Mutating a minibinder against a PPOX class oxidoreductase

The target is a PPOX class F420-dependent oxidoreductase from Actinomycetota.

Target sequence: MTAMSAIADEKYLQLTTFTRDGTPKQVPVWVVGMGDGTLGFTTALDTWKVKRIRHTPGVELVPSNARGVPKDGATPVEGTAEVVTGSRYEEILSRVKAKYGWQVGVVRFIAKLRRQEAVNCAVVVTLDS

Starting binder: MRELREAIARLVLRVLARGAVERSDVREFLRNLAELERHGLSRSDRERVDEFYRRFRRLSRSSDADDQFEARMIFYYLNMILYFAVERAIAAAQ

Co-folded model of the target and the binder:
Amino acid sequence: MTAMSAIADEKYLQLTTFTRDGTPKQVPVWVVGMGDGTLGFTTALDTWKVKRIRHTPGVELVPSNARGVPKDGATPVEGTAEVVTGSRYEEILSRVKAKYGWQVGVVRFIAKLRRQEAVNCAVVVTLDS
Amino acid sequence: MRELREAIARLVLRVLARGAVERSDVREFLRNLAELERHGLSRSDRERVDEFYRRFRRLSRSSDADDQFEARMIFYYLNMILYFAVERAIAAAQ
């Protein structure tokens, strides 16, 4: 099993993005394999992780638990991230819904109740391995 | 029915702010469910609520932090099912 195949099968990953001066920022993400050796996840467009990816596309991913804490012994994998919208976003969203099912609904429901209806996008990550 | 929808929303937001599900929250969910059942709940919604409520009860008894996190996510999902069932009932009455 390749490193890409193993990481795409993880239920939860921690994403590290970087500020312009190189400060790491960690957040949990739900990733899917795209079938072409890349990974995807969805997120709100107006977030700091998207802003950081746009100016500093180098990122790291590491397997984590549901709370976003890296698993013991897991080693980060480096990659390059690209923000996508439109039909590419819709494809990634479809795969995320297939993998995470009802949990996607919960996240959207909470956003609705909090009146945080945001424009969404996706991120495609190409791993360096 | 609008009051029930609002009650469900307030319960979810309260649990979200606290970060934990308490016994009183579960009682309120069950009260909201009973009220919704008096107005009608589809068979598919009832089956899904029953399935996920059993799973919630099991996980909420665990000392594992990941199980507790999943139990809380399921509690949100249970309330989501009720919320949209109430919304459908409101729409059907118009």

All structures here are computer models, and every effect on binding is predicted from them rather than measured.

What do the binder mutations F52→L in helix 3 and D66→S, Y77→H and M80→H in helix 4 do together?

Prediction: The modelled interaction gets much weaker. Binder position 52 loses target W102, and position 66 loses its salt bridge to target R67. Both histidines keep their predecessors' contacts but set polar rings against a nonpolar surface. Any of these could contribute. Only improvements are carried forward, so the starting binder remains the best design so far.

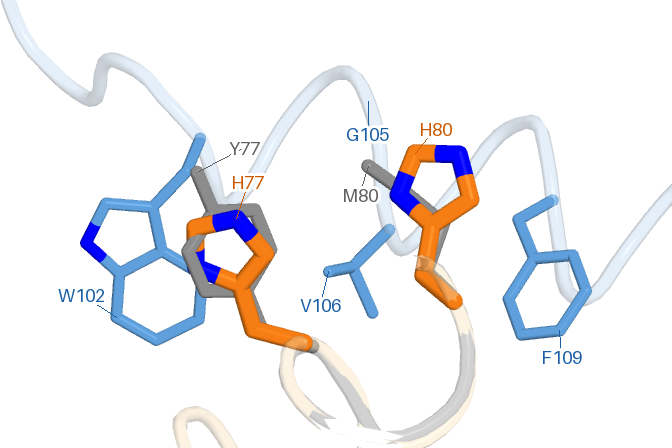
M80→H and Y77→H beside target W102, G105, V106 and F109, with old side chains gray, new ones orange and target residues blue. Here and below, any dashes link polar atoms that lie close in one sampled model; the discussion ignores those that don't recur across predictions.

How does the binder fare with L13→I in helix 1 plus D66→E, M80→R and F84→E in helix 4?

Prediction: The set is predicted to be neutral. Binder I13 retains target L113, and R80 still lies against target G105 and F109, probably using its hydrocarbon stem. Position 66 trades target R67 for N65 and the A66 backbone. Position 84 leaves the interface, while binder E87 gains a salt bridge to target K112.

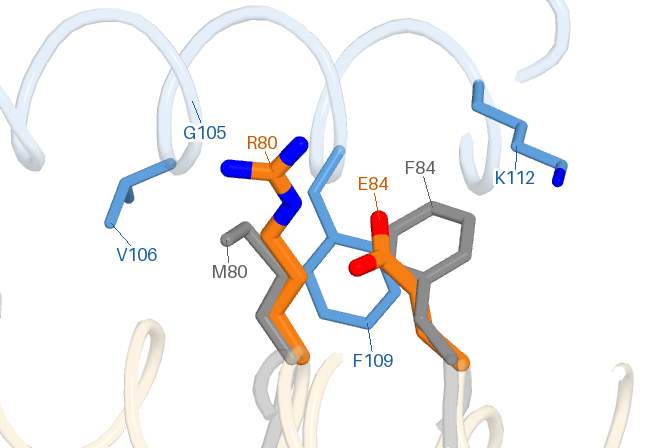
M80→R and F84→E near target G105, V106, F109 and K112.

What follows from L16→A in helix 1?

Prediction: It is predicted to be harmless. The leucine rests on target I110 and R114, whereas alanine only grazes R114, so that packing seems dispensable.

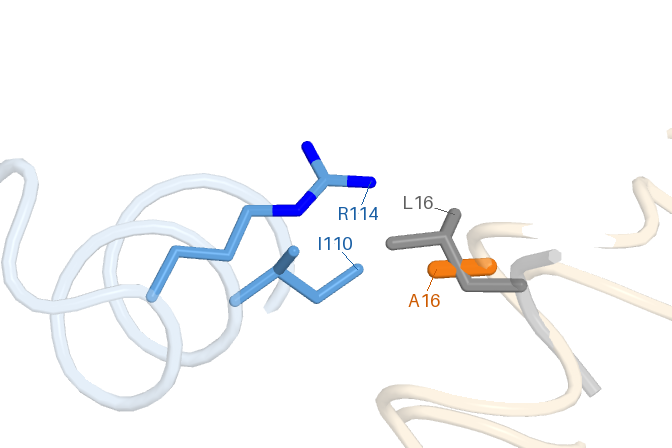
L16→A beside target I110 and R114.

What about E6→D in helix 1, A20→H in a loop, and F84→K and A89→K in helix 4?

Prediction: Predicted affinity holds steady. Of these positions, only 84 had lasting contacts, with target F109 and K112, and lysine gives them up. Binder E87 again pairs with target K112, which may compensate.

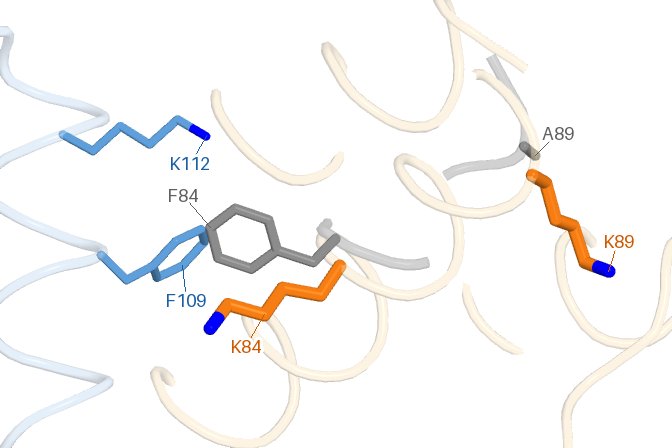
F84→K and A89→K with target F109 and K112.

How does D66→N perform alone?

Prediction: The modelled interaction is about as strong as before. Uncharged asparagine loses the salt bridge and merely brushes target N65, A66 and R67, suggesting that the charge pair adds little.

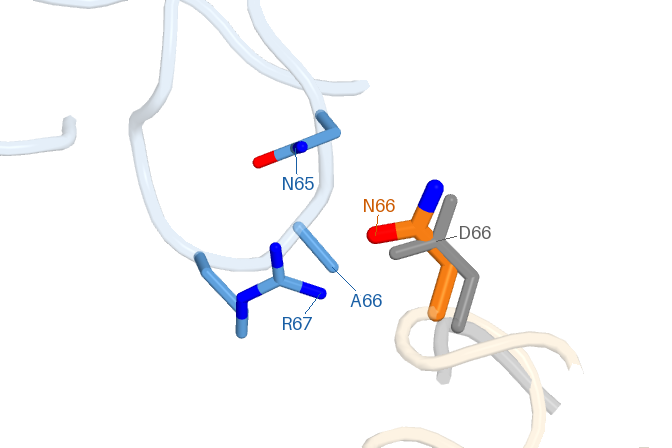
D66→N beside target N65, A66 and R67.

What happens when A9→D, V12→W and L16→T in helix 1 accompany Y77→V?

Prediction: Predicted affinity decreases sharply. The original helix 1 residues cover target F109, I110, L113 and R114, and binder Y77 meets target W102 and V106. The variant cannot be placed reliably, so its contacts are unknown. Adding charge, bulk and polarity against a largely hydrophobic patch is a plausible cause, but no mutation can be singled out.

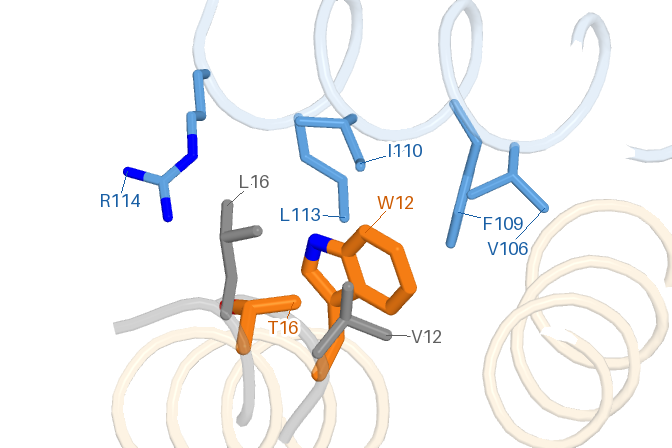
V12→W and L16→T with target V106, F109, I110, L113 and R114.

What is the effect of I74→T in helix 4?

Prediction: This mutation is predicted to be neutral. The smaller, more polar threonine scarcely reaches target W102, where isoleucine sat snugly. A new hydrogen bond from binder E70 to target Y12 may offset the loss.

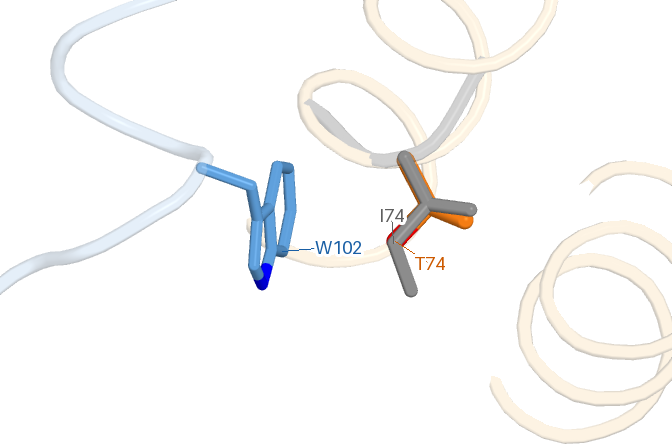
I74→T beside target W102.

How does the design respond to L16→D?

Prediction: The change is predicted to be highly deleterious. Leucine lay against target I110 and R114, but with aspartate no dependable binding arrangement emerges. Since alanine is tolerated, the likely problem is the cost of burying a charge beside target I110, even with an arginine nearby.

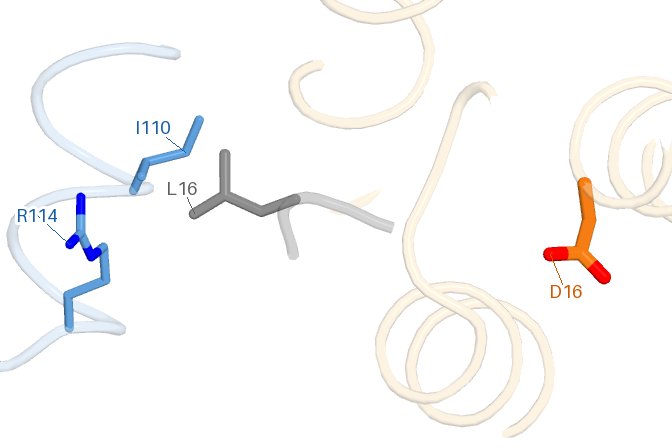
L16→D, overlaid on the earlier design's pose, beside target I110 and R114.

What does A65→P in helix 4 do?

Prediction: Predicted affinity is essentially unchanged. Proline settles against target R67, which alanine hardly reached, but the added contact brings no evident gain.

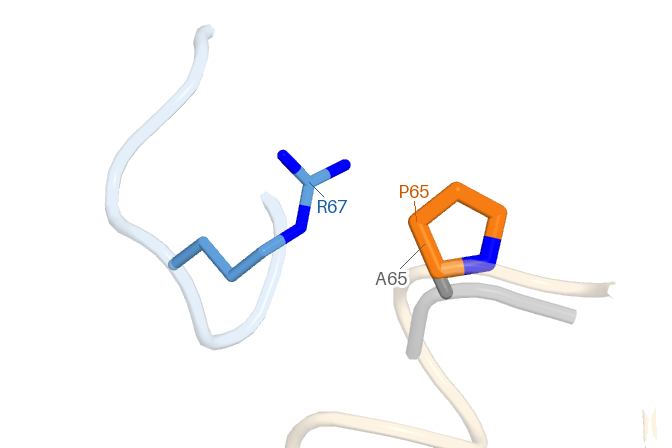
A65→P beside target R67.

What if E6→D, A20→H and A89→K are combined with V86→A in helix 4?

Prediction: The combination is predicted to be harmless. None of these positions holds a lasting target contact before or after, which probably explains the tolerance.

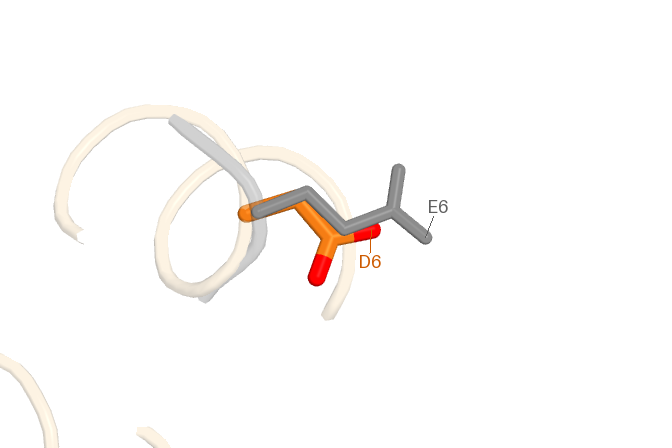
E6→D, with no target residue near enough to draw.

How does E87→Y in helix 4 fare?

Prediction: The modelled interaction keeps about the same strength. Glutamate only skims target K112 in the starting design, and tyrosine finds no steady partner, so little is lost or gained.

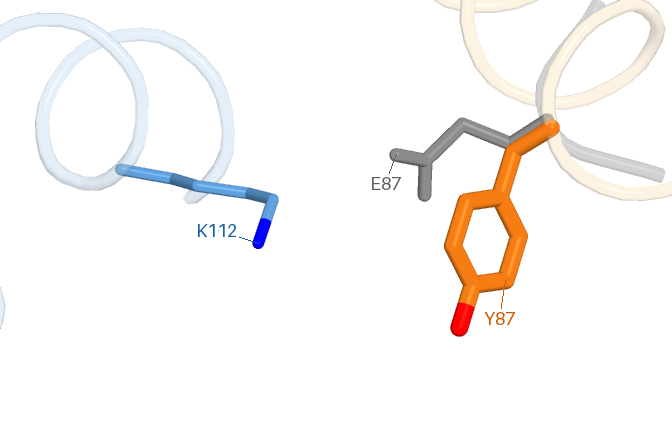
E87→Y with target K112.

What comes of V12→T and F52→Y together with F69→K and Y83→W in helix 4?

Prediction: They are predicted to be neutral overall. The aromatic replacements preserve their contacts, Y52 with target W102 and W83 with target F109, K112 and L113. Binder T12 keeps target L113 but loses F109, and K69 has only a glancing contact with target A66, where phenylalanine rested.

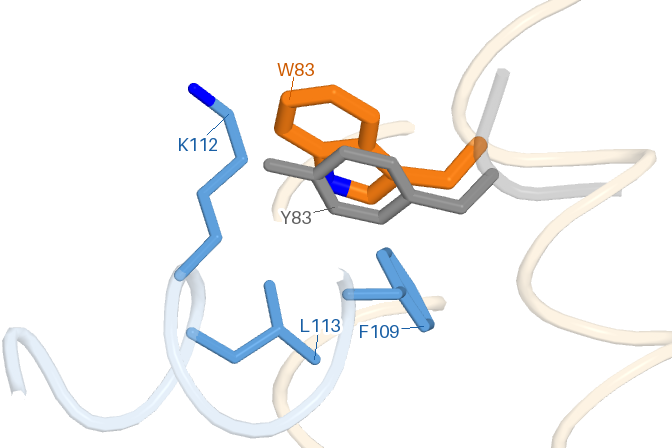
Y83→W beside target F109, K112 and L113.

What is the result of A9→V, L13→D, M80→L and F84→K?

Prediction: Predicted affinity stays about level. Binder V9 keeps target L113, and L80 keeps target G105 and F109, as suits nonpolar replacements. Binder D13 nearly loses target L113, and K84 leaves the interface. Aspartate thus seems easier to accommodate at position 13 than at 16.

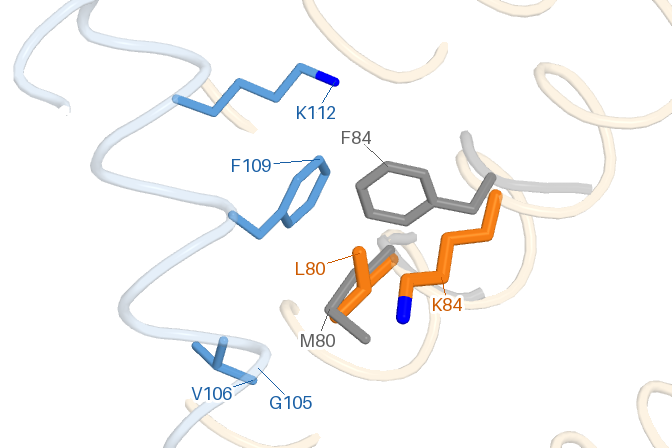
M80→L and F84→K near target G105, V106, F109 and K112.

How do L13→V and the helix 4 mutations D66→Q, I74→F and Y76→Q work out?

Prediction: The group is predicted to be harmful. Binder Y76 spans target V106 and I110, whereas glutamine reaches only I110, and V13 loses target L113. Binder F74 retains target W102, while Q66 exchanges its salt bridge for a hydrogen bond to the target's A66 backbone. Because positions 13, 66 and 74 tolerate other changes, losing the ring at 76 is a reasonable but unproven explanation.

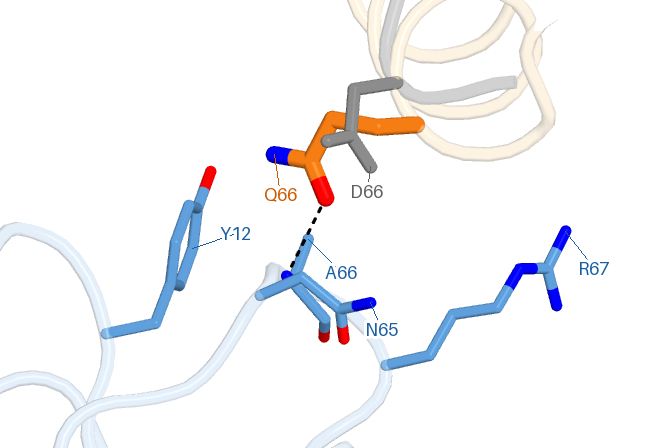
D66→Q beside target Y12, N65, A66 and R67.

What about F52→I and R55→V in helix 3 with F69→N and Y77→F?

Prediction: The modelled interaction gets weaker. Binder F77 preserves the tyrosine's contacts, but positions 52 and 55 no longer reach target W102, and N69 only grazes target A66. Both designs lacking a ring at 52 fare poorly, hinting that it matters, though each carries other mutations.

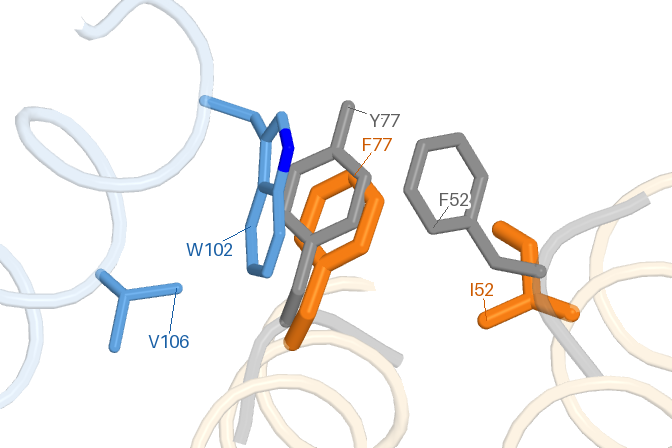
Y77→F and F52→I with target W102 and V106.

What does Y77→E do alone?

Prediction: Predicted affinity increases. Glutamate stays against target W102 but loses V106. Elsewhere, binder D66 and F69 gain contact with target Y12, and binder E70 forms a salt bridge with target K11. The local contacts do not explain the gain, so perhaps helix 4 seats differently. This becomes the best design so far.

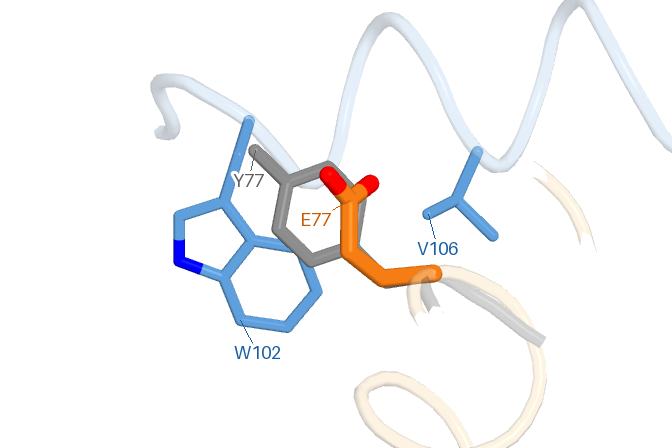
Y77→E beside target W102 and V106.

With E77 in the binder, what is the effect of A9→V, L16→A, V86→A and the helix 2 mutation E37→L?

Prediction: The set is predicted to be beneficial. Binder V9 offers target L113 a larger nonpolar group, A16 makes only faint contact with target I110 and R114, and positions 37 and 86 remain off the interface. Binder E70 loses its salt bridge, and Y83 loses target K112 and L113. These contacts give no clear reason for the gain, and no single mutation can be credited. All four join the best design so far.

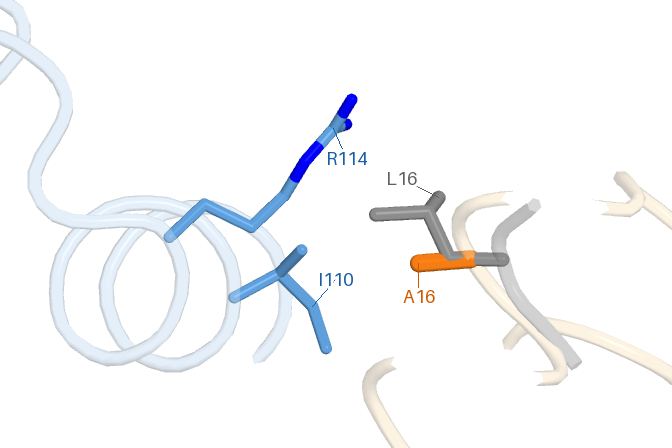
L16→A beside target I110 and R114.

How does that design respond to Y76→F?

Prediction: The mutation is predicted to be neutral. Phenylalanine covers target V106 and I110 as tyrosine does, suggesting that the hydroxyl is unnecessary. The change is not kept.

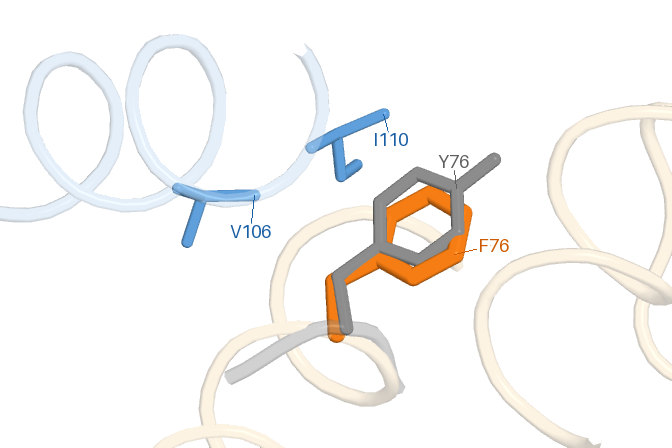
Y76→F beside target V106 and I110.

The best design overall carries A9→V, L16→A, E37→L, Y77→E and V86→A. Its interface is modelled with confidence, and it is predicted to be a large improvement on the start.

Final binder: MRELREAIVRLVLRVAARGAVERSDVREFLRNLAELLRHGLSRSDRERVDEFYRRFRRLSRSSDADDQFEARMIFYELNMILYFAAERAIAAAQ

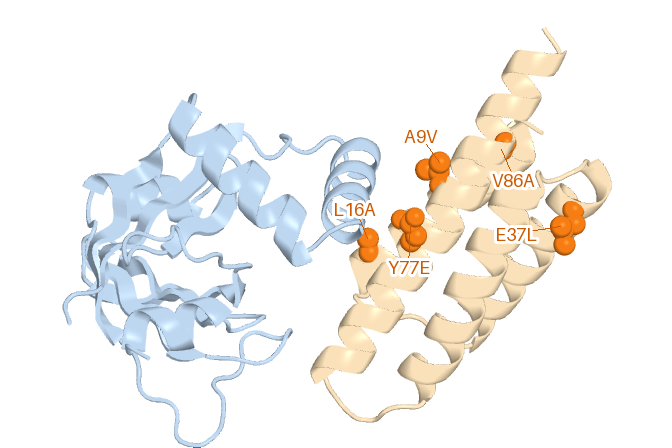
The final complex, with the target pale blue, the binder pale orange and side chains that differ from the start as orange spheres.

The predictions favor a mostly nonpolar binder face along the target helix from W102 to R114. Binder F52, M73, I74 and E77 surround target W102; Y76 covers target V106 and I110; M80, Y83 and F84 meet target F109; and V9, V12 and L13 gather around target L113. Binder A65, D66 and F69 reach the target's loops, where the salt bridge to R67 appears optional.

Aromatic rings seem preferable at binder positions 52 and 76, although the evidence against removing them comes only from combined mutations. Glutamate at 77 is the one change predicted to help by itself. Position 80 accepts leucine or arginine, and 84 can do without its ring. Position 16 can be small but is best kept nonpolar, and aspartate there is the clearest thing to avoid.